Biochemist: Which surface of the target does the binder cover? The target is a PTS EIIA type-2 domain-containing protein from Asticcacaulis: MFLTDVLERNGVAGPVSANSKRHALQTVAELAERGLGIDSDIIFQGLLDREKLSSTGVGLGVAVPHATLKGLTRMHGVFVRLDTPIDFESIDDVPVDLIFALFAPEDAGSEHLRALAKVSRVLRQKPLRDALRKVDNADALYALLNQDHAQNTSAA

The binder is a nanobody, numbered sequentially along its chain, and starts as: QVQLVESGGGLVQAGGSLRLSCAASGFTISNGEIWWYRQAPGKEREWVAAILPIYRYDWYADSVKGRFTISRDNAKNTVYLQMNSLKPEDTAVYYCNVDRDTTGNGDEDYWGQGTQVTVSA

Backbone model:
Amino acid sequence: MFLTDVLERNGVAGPVSANSKRHALQTVAELAERGLGIDSDIIFQGLLDREKLSSTGVGLGVAVPHATLKGLTRMHGVFVRLDTPIDFESIDDVPVDLIFALFAPEDAGSEHLRALAKVSRVLRQKPLRDALRKVDNADALYALLNQDHAQNTSAA
Amino acid sequence: QVQLVESGGGLVQAGGSLRLSCAASGFTISNGEIWWYRQAPGKEREWVAAILPIYRYDWYADSVKGRFTISRDNAKNTVYLQMNSLKPEDTAVYYCNVDRDTTGNGDEDYWGQGTQVTVSA
């Protein structure tokens, strides 16, 4: 799976401002509503419920918030680059500025989890993180995420 | 070469418990994504539980949540599935799996031979 299998241009935003984990998750939910047509309050509650179990900050300034949503028929992702990193209670205690959220149907089962692993692996590539932090608009962010990040091409 | 060997299956009465083991060789489990699946006769293989270490959170299928616990012992390079409050519908061959590919398309690279669990009414 490439990131573009779940990510559309209207699901990419940045730089944006957020002052807390809660604020960032609300921003993610509002962005996701644009592509999904699901009430952002419902999306936000799903993200928050998952975050309460354990932080989705996976290190190196990256978070992968996620939830299953009723009424969803395929996986969808959104991406947010923050202008200033925020405390996300990440595994490595590094503040987060790169957020890739993933939403799945309730019956996605292991497919959802394998997508989470893939997103994490792609965003742990330092050249990509560095590039995502240098650009100043959402079109550039989307272009970087739309590149082929399969392990058999650029990261090998 | 990677090898996965499941053990610990058997016959148990409903309400009972079993602990399955998956011993790995040729692969270090501490850094890996480890999955348990099961397959009942005449049914498709279904996912049961997973460890995704980067999230510091263990994952379970809804049908086993609260009854099964996945864990690992890095010194023994072994993964466990503790199964409590077993029901006849848990009867299946249980497989462990190591996935090096994160594409999400179900291409699992290594599977064990499986261990039979039979839960009598």

Structural biologist: It covers a target helix bearing Leu113, Arg114, Leu116 and Arg121, and a neighbouring patch around Val58 and His66. All structures and outcomes here are model predictions, untested by experiment. Each design is compared with the baseline, the best so far.

Biochemist: Does the N105I mutation gain or lose affinity?

Structural biologist: It is predicted to lose affinity. The binder's Asn105, in CDR3, has no stable contact, and the variant cannot be placed reliably, so contacts offer no explanation.

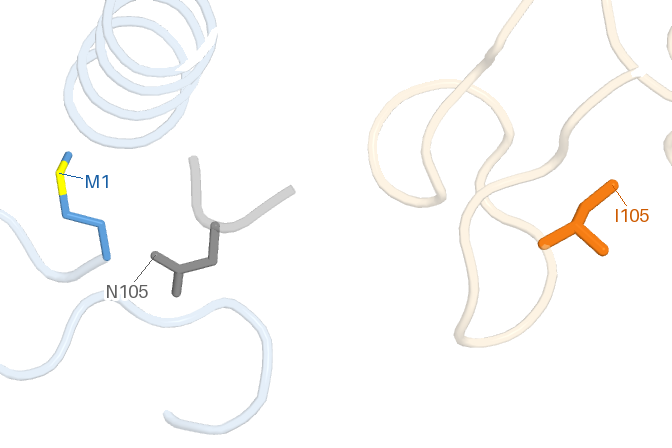
N105I laid onto the earlier pose near target Met1, with the old side chain gray, the new orange and target residues blue. Throughout, dashed lines are the polar contacts of just the one model drawn; the text counts only contacts that most of the models share.

Biochemist: What happens to binding with Y55L, D99Q and T103V?

Structural biologist: It likely stays put, so the baseline stands. In CDR2, Tyr55 meets the target's Val58, Val64, His66 and Leu116, whereas leucine reaches only Leu116. In CDR3, Gln99 replaces a salt bridge to target Arg114 with a hydrogen bond, and position 103 stays unengaged. Why these losses are tolerated is unclear.

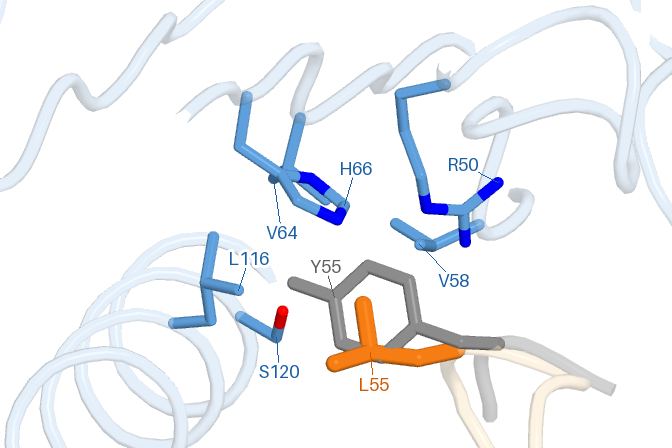
Y55L among target Arg50, Val58, Val64, His66, Leu116 and Ser120.

Biochemist: Is I54L worth making?

Structural biologist: Probably, yes. A gain in binding is predicted, and it becomes the baseline. Both side chains lie against the target's Val58 and Arg124, so leucine's different branching may simply fit better.

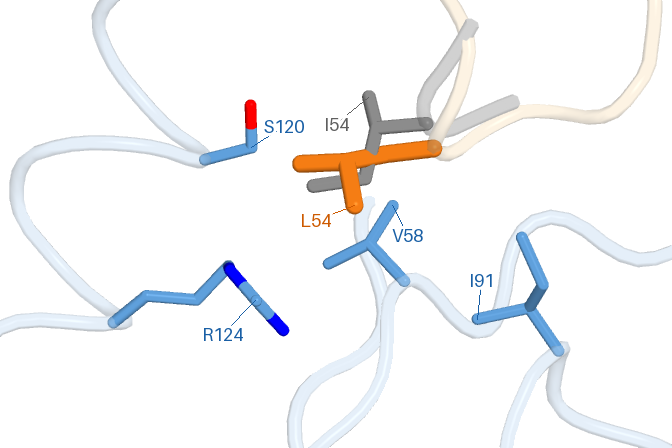
I54L beside target Val58, Ile91, Ser120 and Arg124.

Biochemist: Does P53N make a better or a worse binder?

Structural biologist: A worse one, as modelled. Pro53 only grazes target Ile91, and asparagine finds no lasting partner. So small a change in contact hardly explains the drop.

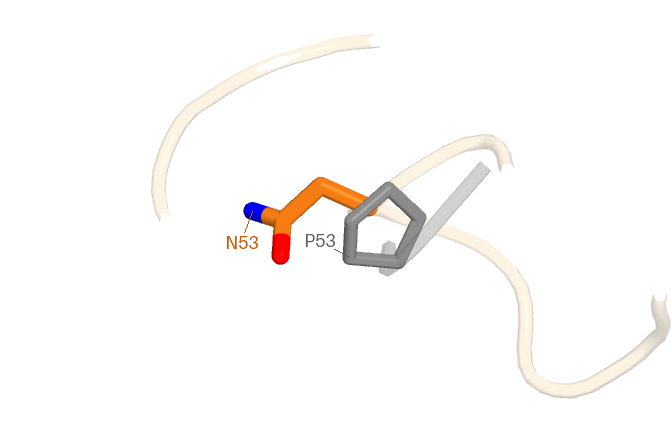
P53N, with no target residue close enough to be drawn.

Biochemist: Do E33Y and W59L together lose or gain affinity?

Structural biologist: They are expected to lose it, and the pose shifts. In CDR1, Tyr33 stays against target Ala117 but trades glutamate's salt bridge with Arg121 for a hydrogen bond to Ser120. Leu59 still meets target Leu113, with a smaller side chain than tryptophan. Either mutation could be responsible.

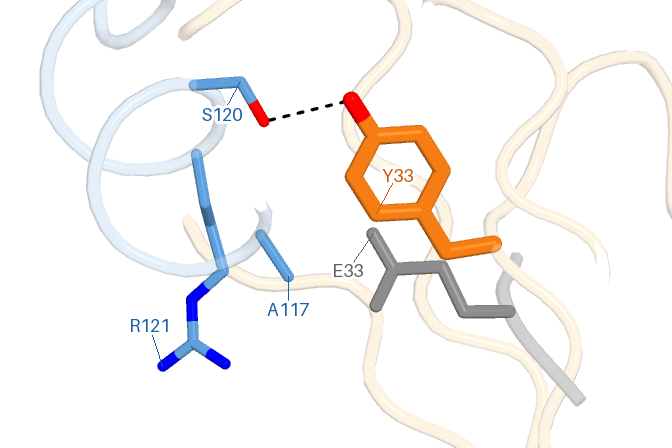
E33Y near target Ala117, Ser120 and Arg121.

Biochemist: How does affinity compare with the baseline after P53L and N97D?

Structural biologist: The predicted loss is large. The binder's Pro53 brushes Ile91 and its Asn97 hydrogen-bonds to Arg114, but the variant has no trustworthy pose. Aspartate beside arginine sounds attractive, yet we cannot tell whether it forms a salt bridge or which mutation does the damage.

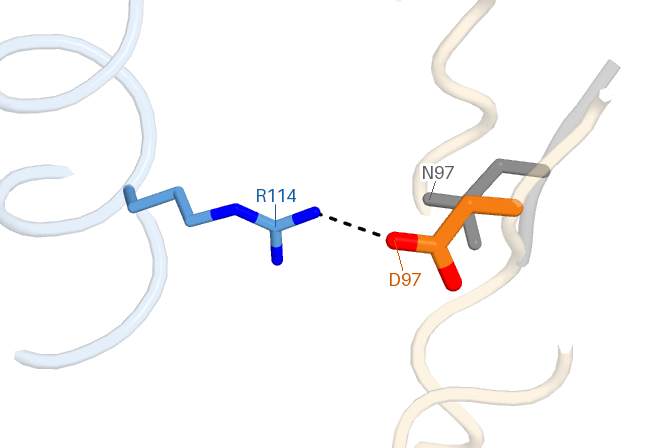
N97D with target Arg114.

Biochemist: What does Y55F do to binding?

Structural biologist: It likely goes up, and this is the new baseline. The ring keeps the target's Val58, Val64, His66 and Leu116 and adds Thr56, while the backbone hydrogen bond to Ser54 survives. Tyrosine's hydrogen bond to the Leu116 backbone disappears. I infer that this largely nonpolar pocket gains too little from the hydroxyl to repay burying it.

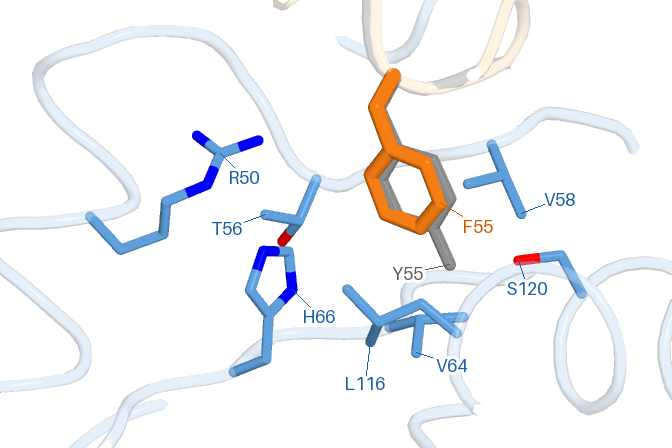
Y55F among target Arg50, Thr56, Val58, Val64, His66, Leu116 and Ser120.

Biochemist: Are E33N, P53R and T103G worth making together?

Structural biologist: Probably. Binding is predicted to improve, and all three carry forward. That is surprising, since Asn33 gives up the Arg121 salt bridge and only skims Ala117, Arg53 sits near the like-charged target Arg124, and Gly103 has no stable contact. CDR2 does resettle: Leu54 gains target Ile91, Arg56 takes over the backbone hydrogen bond to Ser54 from Phe55, and Phe55 leaves Val64. That may help, but no single mutation can be credited.

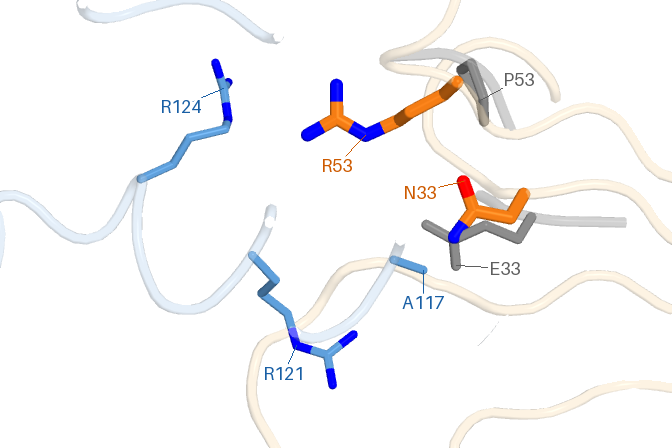
E33N and P53R near target Ala117, Arg121 and Arg124.

Biochemist: Is the binder better or worse with N33G?

Structural biologist: Far worse, by prediction. Only a faint contact with Ala117 goes directly, but the CDR2 rearrangement reverses, with Leu54 leaving Ile91 and Arg56 losing Ser54. A new salt bridge from the binder's Asp109 to Arg114 does not compensate. Perhaps glycine's flexibility unsettles the neighbouring loop.

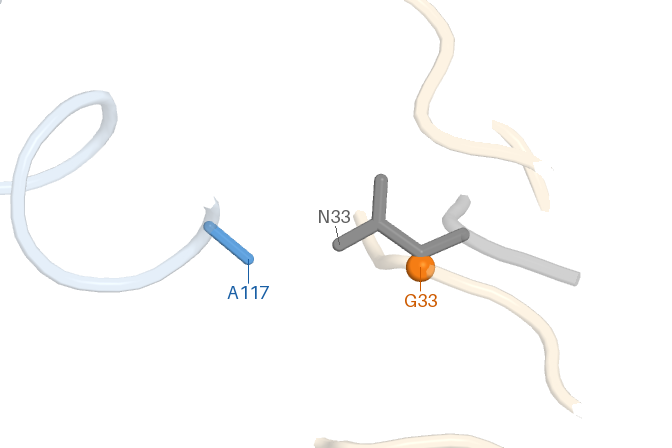
N33G beside target Ala117.

Biochemist: Does N105T lose or gain affinity?

Structural biologist: Neither is expected, so asparagine stays. It has no persistent partner here, and threonine merely brushes the target's Ala150 and Asn152, apparently too lightly to matter.

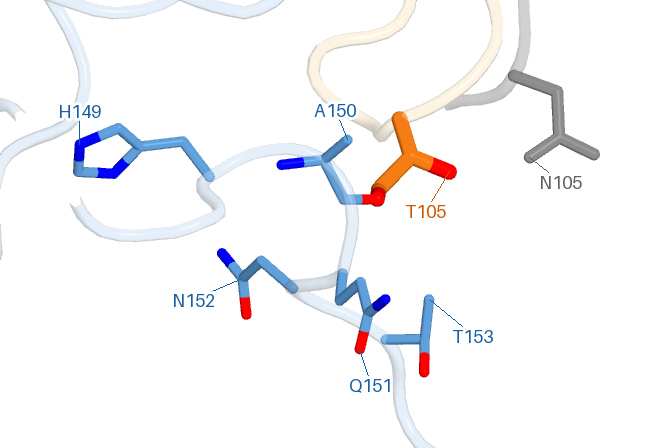
N105T, with the old binder laid onto the new pose, near target His149, Ala150, Gln151, Asn152 and Thr153.

Biochemist: Is affinity gained or lost with D107A and D109E?

Structural biologist: Gained, the model predicts, and both join the baseline. Neither CDR3 aspartate holds a stable contact beforehand. Now Glu109 forms a salt bridge with target Arg114, plausibly through its longer reach, and Ala107 grazes Arg121. More of the loop engages too: Asp99 pairs with Arg121, the Gly104 backbone hydrogen-bonds to Gln125, and Asn105 rests against Val122. The two mutations' contributions cannot be separated.

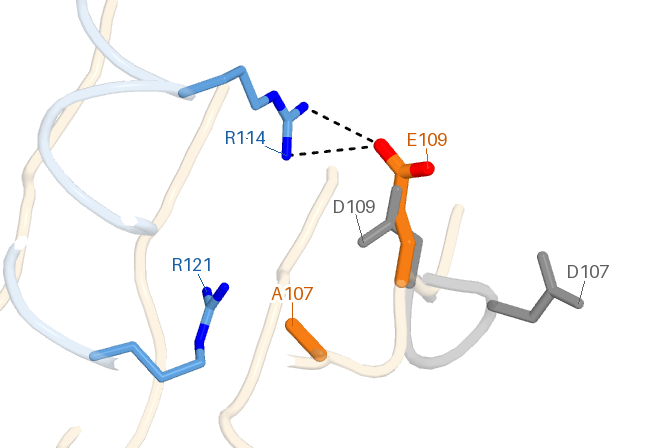
D109E and D107A with target Arg114 and Arg121.

Biochemist: What happens to binding with F55L, G103R and N105D?

Structural biologist: It likely goes down. Leu55 picks up target Val64 but loses His66 and Leu116, and the binder's Leu52 also leaves Leu116. Arg103 lacks glycine's light touch on Gln125, and Asp105 exchanges close contact with Val122 and Asn152 for glancing ones. Looser packing may be the cause, but leucine at 55 is tolerated in the earlier combination, so I cannot single it out.

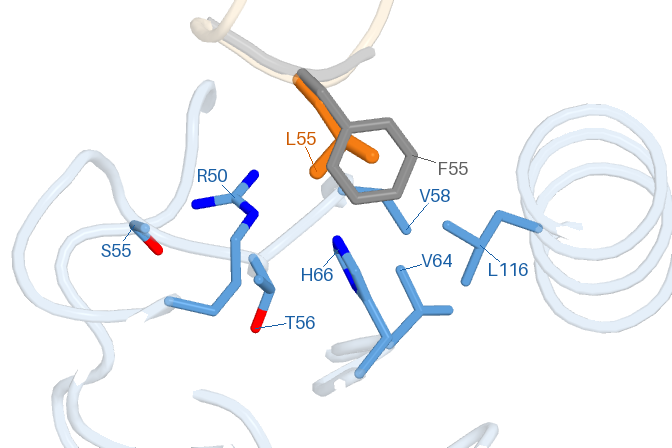
F55L among target Arg50, Ser55, Thr56, Val58, Val64, His66 and Leu116.

Biochemist: Is L52D worthwhile?

Structural biologist: Probably not; binding is predicted to fall sharply. The binder's Leu52 nestles against the target's Leu113 and Leu116, and aspartate holds neither. Leu54 also loses Ile91 and Arg124, although Asp101 gains a salt bridge to Arg124. A charge presumably suits this greasy patch poorly.

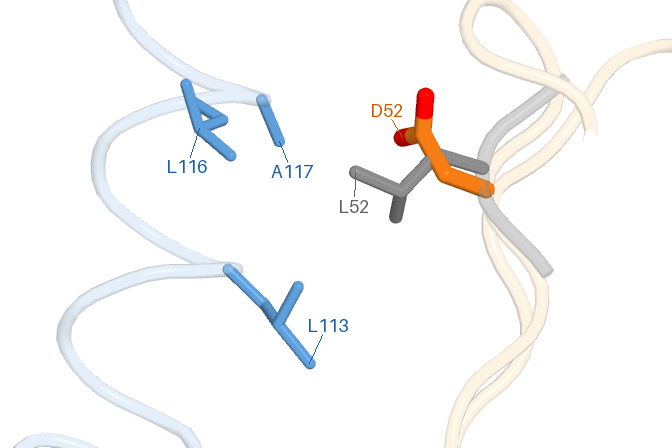
L52D facing target Leu113, Leu116 and Ala117.

Biochemist: Do A50L and Y57D make a better or a worse binder?

Structural biologist: A much worse one is predicted. Leu50 presses on target Leu113, which alanine only brushes. Asp57 swaps tyrosine's packing against Arg50 and Leu53 for a salt bridge to Arg50 and a hydrogen bond to Ser54. Meanwhile, the binder's Trp47 loses Gly109, Leu52 loses Leu113, and Leu54 loses Ile91. Crowding at 50 or the missing ring at 57 could outweigh the new polar bonds.

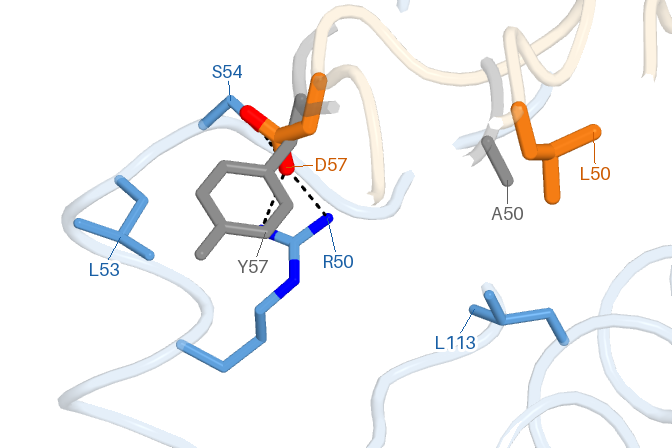
Y57D and A50L near target Arg50, Leu53, Ser54 and Leu113.

Biochemist: Does W59R lose or gain affinity?

Structural biologist: It loses affinity in the prediction. Arginine still reaches target Leu113, but the binder's Tyr57 leaves Leu53, Arg56 loses Ser54, and Asp101 loses its salt bridge to Arg121. Tryptophan's broad ring may support the surrounding interface better than a flexible side chain can.

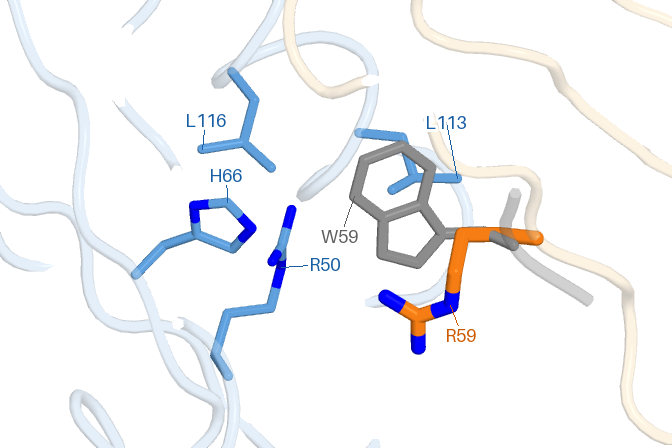
W59R near target Arg50, His66, Leu113 and Leu116.

Biochemist: Which design is best overall?

Structural biologist: The one carrying E33N, P53R, I54L, Y55F, T103G, D107A and D109E. It is predicted to be far better than the start, with a confidently modelled interface. Its sequence is: QVQLVESGGGLVQAGGSLRLSCAASGFTISNGNIWWYRQAPGKEREWVAAILRLFRYDWYADSVKGRFTISRDNAKNTVYLQMNSLKPEDTAVYYCNVDRDTGGNGAEEYWGQGTQVTVSA

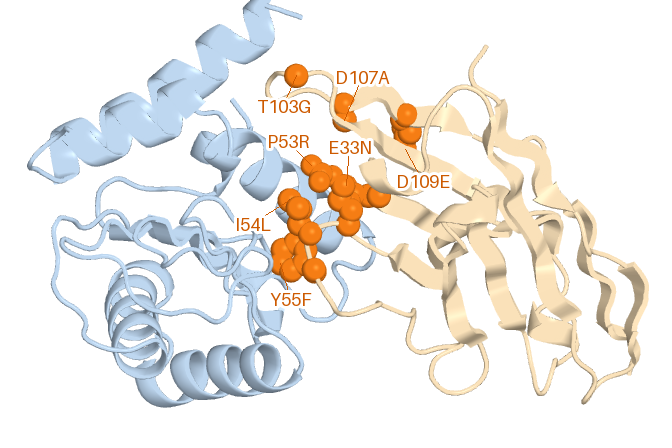
The final complex, with the target pale blue, the binder pale orange and side chains that differ from the start as orange spheres.

Biochemist: What does this target want from a binder?

Structural biologist: The predictions favor nonpolar cover for the target's Leu113 and Leu116, supplied by the binder's Trp35, Trp47, Leu52 and Trp59. Nearby, they prefer leucine at 54 against Val58 and Ile91, and a hydroxyl-free ring at 55 between Val58, His66 and Leu116. Tyr57 covers the target's Arg50 and Leu53.

The target's arginines take polar and acidic partners. Arg114 receives hydrogen bonds from the binder's Tyr37 and Asn97 and salt bridges from Asp99 and Glu109, while Arg121 pairs with Asp99 and Asp101.

The predictions argue against aspartate at 52, arginine at 59, glycine at 33, asparagine at 53 and isoleucine at 105, and against combining leucine at 50 with aspartate at 57. A new salt bridge is no guarantee of better predicted binding, especially when nonpolar packing is lost along the way.